# Design review: a nanobody against a DUF2147 protein

The target is a DUF2147 domain-containing protein from Alphaproteobacteria, and the sequence used here may be just one domain of it.

Target sequence: MGRVSKGIAFAVLAIGVATPAVAGDPTGNYQRKNGDKVHVWVAEDKLYCRITEGKKKDFEMCHGMSPQGEAWFGKKMKHPGMPGFMTFNGTVTHDAKSIKIKGCAMGKSMCDSEVWTKLD

The binder is a nanobody of 126 residues. Both chains are numbered sequentially, without an antibody numbering scheme.

Starting design: QVQLVESGGGLVQPGGSLRLSCAASGSTSSDYVRGWYRQAPGKQRELVAHIRVLWGRYYADSVKGRFTISRDNAKNTVYLQMNSLKPEDTAVYYCNEVENTGDGSPLTPLPGGGSWGQGTQVTVSS

Predicted starting complex, target first:
């Protein structure tokens, strides 16, 4: 006689409906407004991007950008519209369907930006 | 608010050259697109060329190889060198500046808008 059972096993099935707000993985194919296609990928926590279709095919715009908060940052970047001797400091931000690349030279007194649309 | 002043228009013979200047003063963005539009009598205003702060230049097909857009940052001035001028280049040429929000690319035209100069007449007459 004696009925005290303390064996309560809770199987908690946690269905995570909330996605953490981290710098997402922007890996994918994108289109520039001029029709060029760009492949973006992440390797060893660095962001890379290269033109895969267009006049400047194989041009590397992103070459090992570092994560910085929810964005990616790189120094001494090159852009196909710049003279070969010029570089800029760049930031890549993204959302579900696009990438924005922004670059500045001479501190922040000279800046440019463009948006790429994700291809599937 | 940016103010734009054009100069350098005039009368030239076919095959001649002109250089237009667009000087900016007042408040300016560090990320902008400046360009030249033209409007001939009875026609819509059309983009001729534009230049971005860092990432390049655009030219309409009708002027490629004949016109060159350039920039002098120290003078905050954009130039349009017009060579091999034709009667069809006759128009009022307007300077324009818009803030760059990333909607365009270096190799495509942008919509008009933003700030405009008063225009300078270019006449190519045989």
């Amino acid at each position: 006689m004696g009925r005290v059972s303390k064996g309560i096993a809770f199987a908690v099935l946690a269905i995570g409906v909330a996605t953490p707000a981290v710098a997402g993985d922007p890996t994918g194919n994108y289109q520039r407004k001029n029709g060029d296609k760009v492949h973006v990928w992440v390797a060893e926590d660095k962001l890379y991007c290269r033109i895969t279709e267009g006049k400047k095919k194989d041009f590397e715009m992103c070459h090992g950008m570092s994560p910085q908060g929810e964005a990616w940052f790189g120094k001494k970047m090159k852009h196909p519209g710049m003279p070969g001797f010029m570089t800029f400091n760049g930031t890549v931000t993204h959302d579900a369907k696009s990438i924005k690349i922004k670059g500045c030279a001479m501190g922040k007194s000279m800046c440019d930006s463009e948006v790429w649309t994700k291809l599937d | 608010q940016v103010q734009l002043v054009e100069s350098g228009g005039g009368l030239v013979q076919p095959g001649g050259s002109l250089r237009l200047s667009c000087a900016a003063s007042g408040s300016t963005s560090s990320d902008y697109v400046r360009g030249w539009y033209r409007q001939a009598p009875g026609k819509q205003r059309e983009l001729v060329a534009h230049i971005r702060v860092l990432w390049g230049r655009y030219y309409a097909d009708s002027v490629k190889g004949r016109f060159t857009i350039s920039r002098d940052n120290a003078k905050n001035t954009v130039y349009l060198q017009m060579n091999s001028l034709k009667p069809e280049d006759t128009a009022v040429y307007y300077c324009n500046e818009v803030e760059n929000t990333g909607d365009g690319s270096p190799l495509t035209p942008l919509p008009g808008g933003g700030s405009w100069g008063q225009g300078t007449q270019v006449t190519v007459s045989s």

The site on the target centres on the strand segments K100–A105 and M110–V115, bordered by loop residues K33, H79, G81, M82, F88, K108 and S109. It offers exposed backbone, nonpolar side chains and charges of both signs. All structures and outcomes below are predictions from computation, and none has been checked by experiment.

Every mutation is in the binder. Each round is built on and compared with the current lead, which at first is the starting design.

## 1. D31→Q

D31→Q in CDR1 gives a predicted loss. The aspartate rests against target C111 and D112 and hydrogen-bonds to target S113, whereas glutamine only grazes C111. The mutation removes a negative charge from beside D112, but the longer side chain apparently fits too poorly to keep the hydrogen bond. D31 stays.

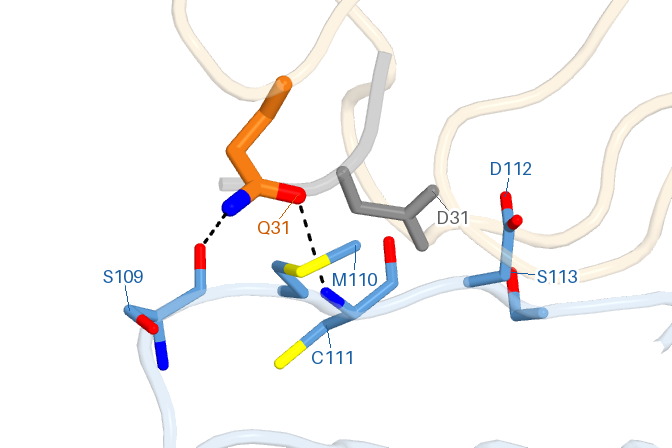
D31→Q near target C111, D112 and S113, with the old side chain in gray, the new one in orange and target residues in blue. Only one of the repeated predictions is pictured each time, with dashes for its possible hydrogen bonds; the description keeps to bonds found in a majority of the models.

## 2. S30→L, L54→H and W55→S

Together, S30→L, L54→H and W55→S bring a large predicted loss, and the binder can no longer be placed with confidence. In the current lead, S30 lies against target S109, and L54 in CDR2 covers target C104, A105 and M110–D112. W55 spans target H79, M82, F88, I101–G103 and D112–E114. Making both CDR2 residues more polar probably gives up much buried surface, though the blame cannot be divided among the mutations. None is kept.

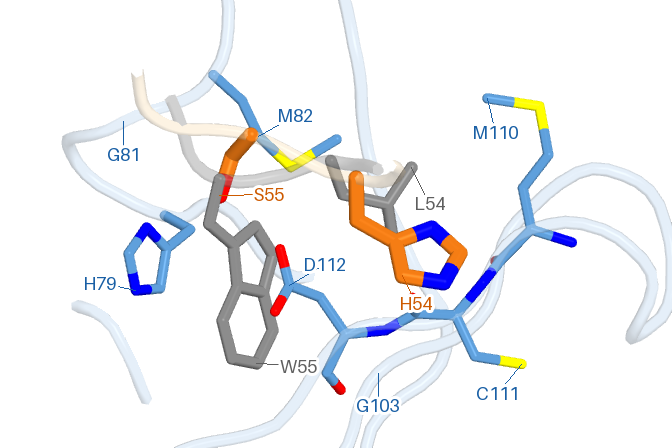
W55→S and L54→H, laid onto the earlier design's pose, near target H79, M82, G103 and M110–D112.

## 3. W55→M

On its own, W55→M causes a large predicted loss and leaves the binding mode uncertain. Methionine is hydrophobic, but it is thin and flexible, while tryptophan presents a broad, rigid face to target H79, M82, F88 and the neighbouring strands. Nonpolar character alone therefore seems insufficient here. W55 remains.

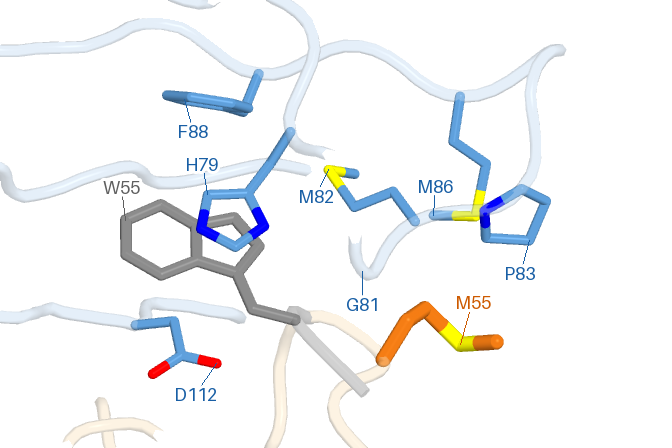
W55→M, laid onto the earlier design's pose, beside target H79, M82, F88 and D112.

## 4. D31→N, D103→T and S105→G

The combination of D31→N, D103→T and S105→G yields a predicted gain. N31 keeps the aspartate's contacts with target C111 and D112 and its hydrogen bond to target S113, without setting one negative charge beside another. In CDR3, T103 still brushes target K33 and now also target V115, while G105 touches K33 more lightly than serine does.

Removing repulsion while preserving shape is a plausible explanation, and it fits the poorer result with the longer glutamine. Still, no variant isolates N31. All three mutations enter the current lead.

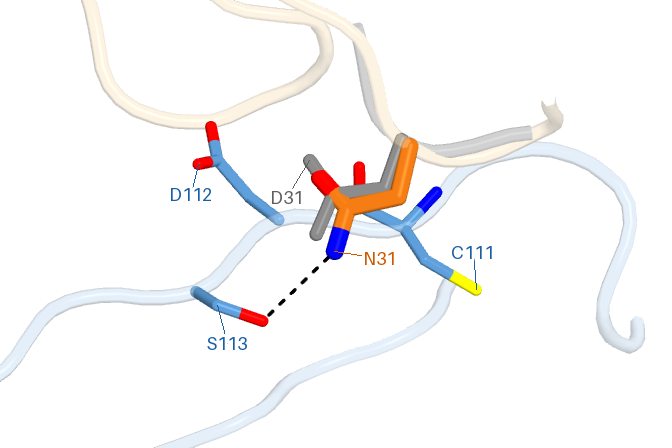
D31→N alongside target C111, D112 and S113.

## 5. N31→Q, V53→I and W55→F

A large predicted loss follows from N31→Q, V53→I and W55→F. Q31 contacts target C111 but loses D112 and the hydrogen bond to S113, much as in round 1. I53 meets the same target residues as valine, M110 and C111. F55 retains target H79, M82, F88, D112 and S113 but no longer reaches I101–G103 or E114.

The neighbours change too. Binder L54 leaves target C111 and picks up M82 and F88, and binder S30 loses both its contact with target S109 and its backbone hydrogen bond to C111. A smaller ring may let the loops settle differently, although any of the mutations could contribute. The current lead stands.

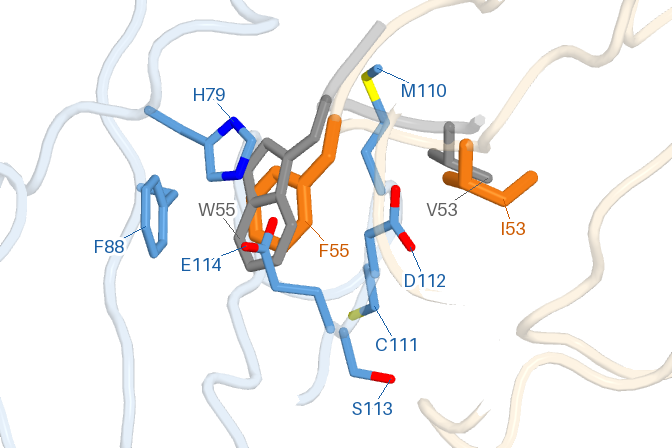
W55→F and V53→I among target H79, F88 and M110–E114.

## 6. G105→A

With G105→A, the prediction is essentially unchanged. Glycine only skims target K33, and alanine makes no consistent contact with the target. This part of CDR3 appears peripheral enough for an added methyl group to matter little. The current lead keeps G105.

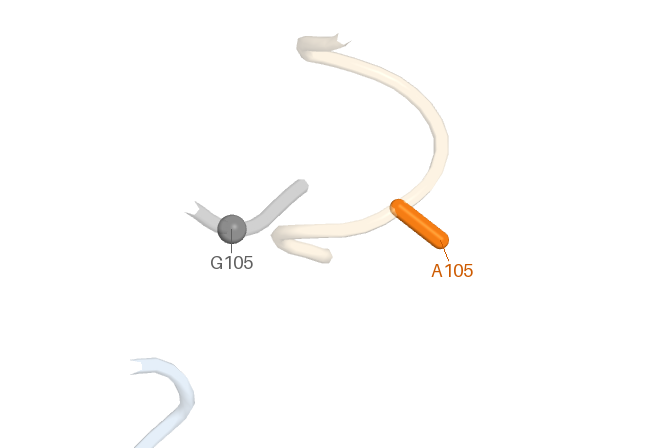
G105→A, with the old binder laid onto the new pose and no target residue close enough to be drawn.

## 7. V53→I, G56→L and T103→D

Combining V53→I, G56→L and T103→D produces a large predicted loss, with no reliable placement of the binder. In the current lead, V53 sits against target M110 and C111, G56 brushes target G81, and T103 lightly meets target K33 and V115.

The starting design docks with D103, and the round 5 variant docks with I53, so suspicion falls on L56. Leucine could crowd the target or restrict the backbone next to binder W55, but this is not tested separately. All three are discarded.

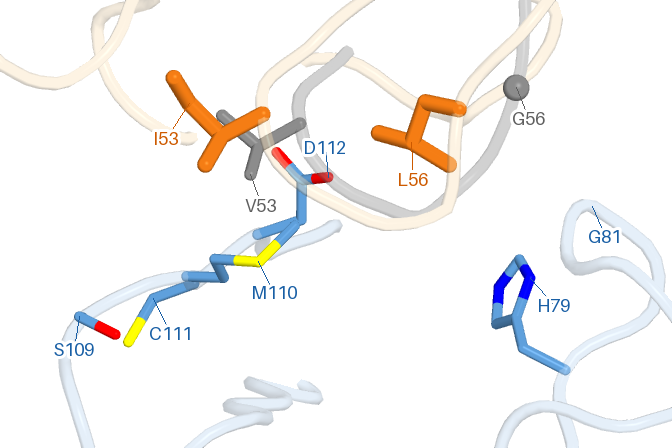
V53→I and G56→L near target H79, G81 and S109–D112.

## 8. G102→T

The single CDR3 mutation G102→T leads to a large predicted loss and an unresolved binding mode. Binder G102 forms a backbone-to-backbone hydrogen bond with target V115. Threonine has the same backbone groups, but its branched side chain needs room and narrows the conformations available, which may prevent that close approach. Glycine is retained.

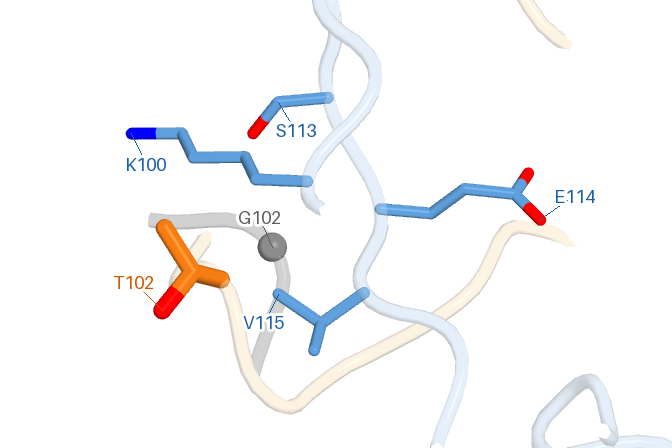
G102→T next to target K100 and S113–V115.

## 9. N31→W

For N31→W, the result is a large predicted loss, and no dependable arrangement of the complex emerges. Asparagine fits against target C111 and D112 while hydrogen-bonding to S113, and a bulky indole is unlikely to reproduce that geometry. Taken with the aspartate and glutamine variants, this suggests a position suited to a short polar side chain. N31 stays.

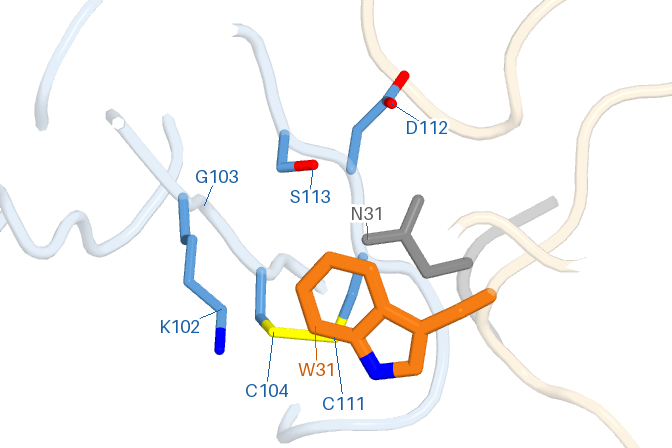
N31→W beside target K102–C104 and C111–S113.

## 10. R52→G, V53→G and P106→T

The set R52→G, V53→G and P106→T comes out as a large predicted loss. R52 forms a salt bridge with target D112 and a hydrogen bond to the backbone of target S113, whereas G52 makes only glancing contact with D112. G53 gains backbone hydrogen bonds to target C111 and D112 but gives up valine's packing against M110 and C111. T106 brushes target K33, where proline has no stable contact.

Elsewhere, binder L54 gains target G103. Binder W55 trades packing against target K102 and E114 for contact with G81 and a hydrogen bond to E114, and binder N100 loses its bond to the target S113 backbone. The new bonds apparently cannot offset the missing side chains, and adjacent glycines may also loosen CDR2. Nothing carries forward.

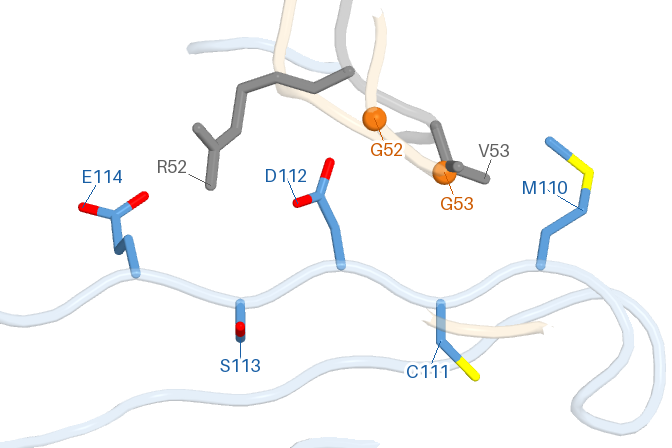
V53→G and R52→G along target M110–E114.

## 11. R52→K

R52→K incurs a large predicted loss, leaving the binder's position in doubt. Lysine preserves the positive charge, but its single amino group cannot copy arginine's flat guanidinium, which engages target D112 and the S113 backbone at once. Reach and hydrogen-bond geometry thus seem to matter as well as charge. The current lead keeps R52.

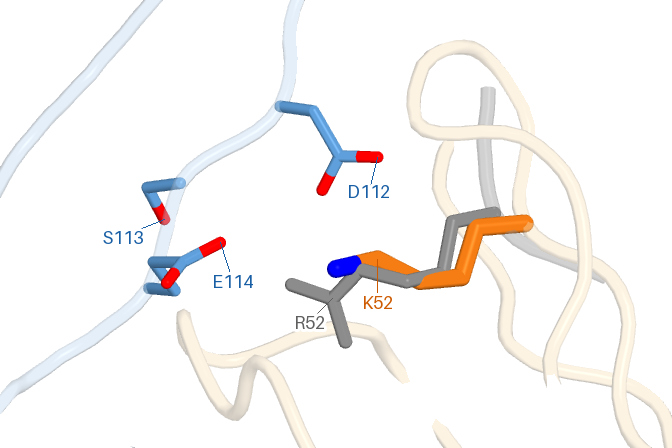
R52→K near target D112, S113 and E114.

## 12. G102→D, G104→D and T108→P

Changing CDR3 with G102→D, G104→D and T108→P results in a large predicted loss. D102 contacts target K100 and V115, forms a salt bridge with K100 and hydrogen-bonds to target S113. However, glycine's backbone bond to V115 disappears, as does the backbone bond from binder T101 to target K100. D104 lies more firmly against target K33 than glycine does, and neither residue at binder position 108 makes lasting contact.

As in round 8, a side chain at binder position 102 may disturb backbone pairing, and the new salt bridge does not rescue the design. The other mutations could also reshape the loop. The set is dropped.

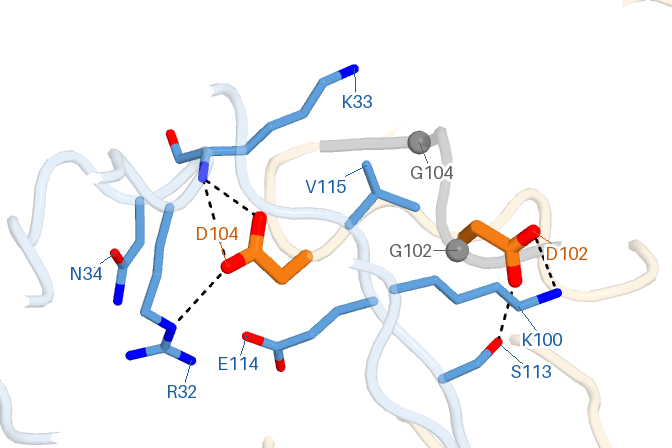
G102→D and G104→D near target K33, K100 and S113–V115.

## 13. W55→Y, T101→N and G105→Y

W55→Y, T101→N and G105→Y add up to a large predicted loss, with no trustworthy docking. Tyrosine is aromatic but, like phenylalanine, lacks the breadth of tryptophan's fused rings. N101 might alter the backbone bond that T101 makes to target K100, and Y105 adds bulk where glycine just reaches target K33. Their separate effects are unknown, and none is adopted.

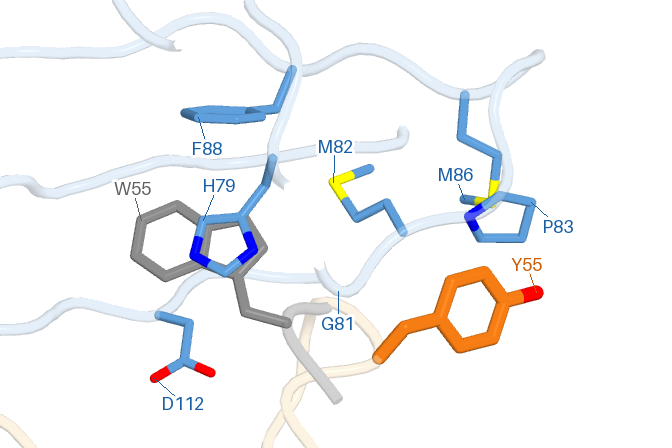
W55→Y beside target H79, M82, F88 and D112.

## 14. S30→N

S30→N in CDR1 delivers a predicted gain. Serine rests on target S109 and pairs its backbone with that of target C111. Asparagine gives up the S109 contact but keeps the backbone bond, packs against C111 and adds a hydrogen bond to the backbone of target K108. Its amide probably reaches a partner that the shorter serine cannot, without disturbing the existing pairing. N30 joins the current lead.

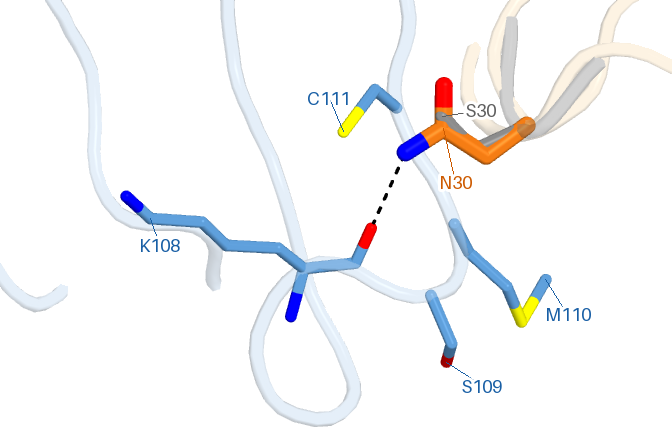
S30→N beside target K108, S109, M110 and C111.

## 15. L54→F, W55→S and T103→W

L54→F, W55→S and T103→W end in a large predicted loss, and the modelled complex is too uncertain to read. Serine removes the broad contact made by W55, as in round 2. Phenylalanine may fit poorly where leucine lies against target C104, A105 and M110–D112, and W103 puts a large ring at a light contact with target K33 and V115. Losing W55 could be enough, given round 3, so little can be concluded about the other two. The current lead is unchanged.

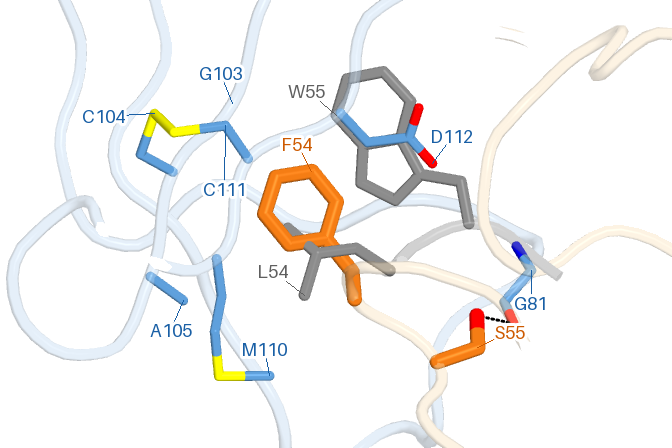
L54→F and W55→S near target G81, G103–A105 and M110–D112.

## The resulting design

The best design overall comes from round 14 and carries S30→N, D31→N, D103→T and S105→G. It represents a large predicted gain over the start, although confidence in its modelled interface is only moderate.

Final sequence: QVQLVESGGGLVQPGGSLRLSCAASGSTSNNYVRGWYRQAPGKQRELVAHIRVLWGRYYADSVKGRFTISRDNAKNTVYLQMNSLKPEDTAVYYCNEVENTGTGGPLTPLPGGGSWGQGTQVTVSS

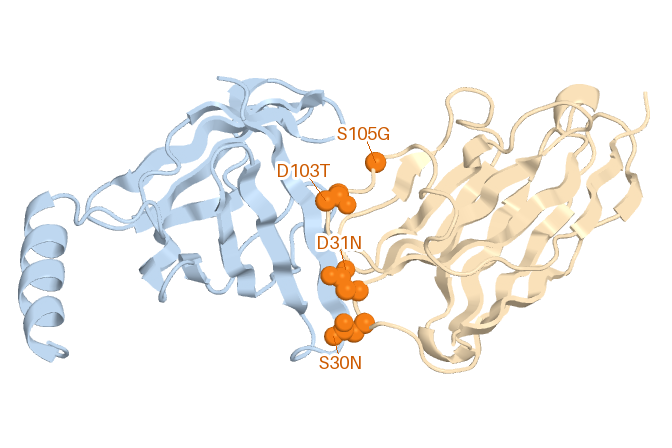
The whole final complex, with the target in pale blue, the binder in pale orange and side chains that differ from the start as orange spheres.

## What this target wants from a binder

The predictions favor a binder organized around target M110–V115, with CDR2 providing the core. Binder W55 supplies a broad aromatic face between the strands and target H79, M82 and F88, and every variant that replaces it fares much worse. Arginine at binder position 52 serves target D112 and the S113 backbone in a way lysine apparently cannot. Binder V53 and L54 provide aliphatic packing around target M110 and C111, though neither is tested alone.

In CDR1, the predictions favor short, neutral amides: N30 reaches the target K108 backbone, and N31 bonds to target S113 without repelling D112. In CDR3, binder N100 hydrogen-bonds to target D112 and S113, while T101 and G102 use their backbones to hold target K100 and V115. Binder position 105 accepts glycine or alanine about equally.

The changes to avoid are smaller side chains at binder position 55, replacement of R52, long or bulky residues at 31, and added side chains at 102 and possibly 56. New polar contacts look most promising when they leave the existing packing and backbone hydrogen bonds intact.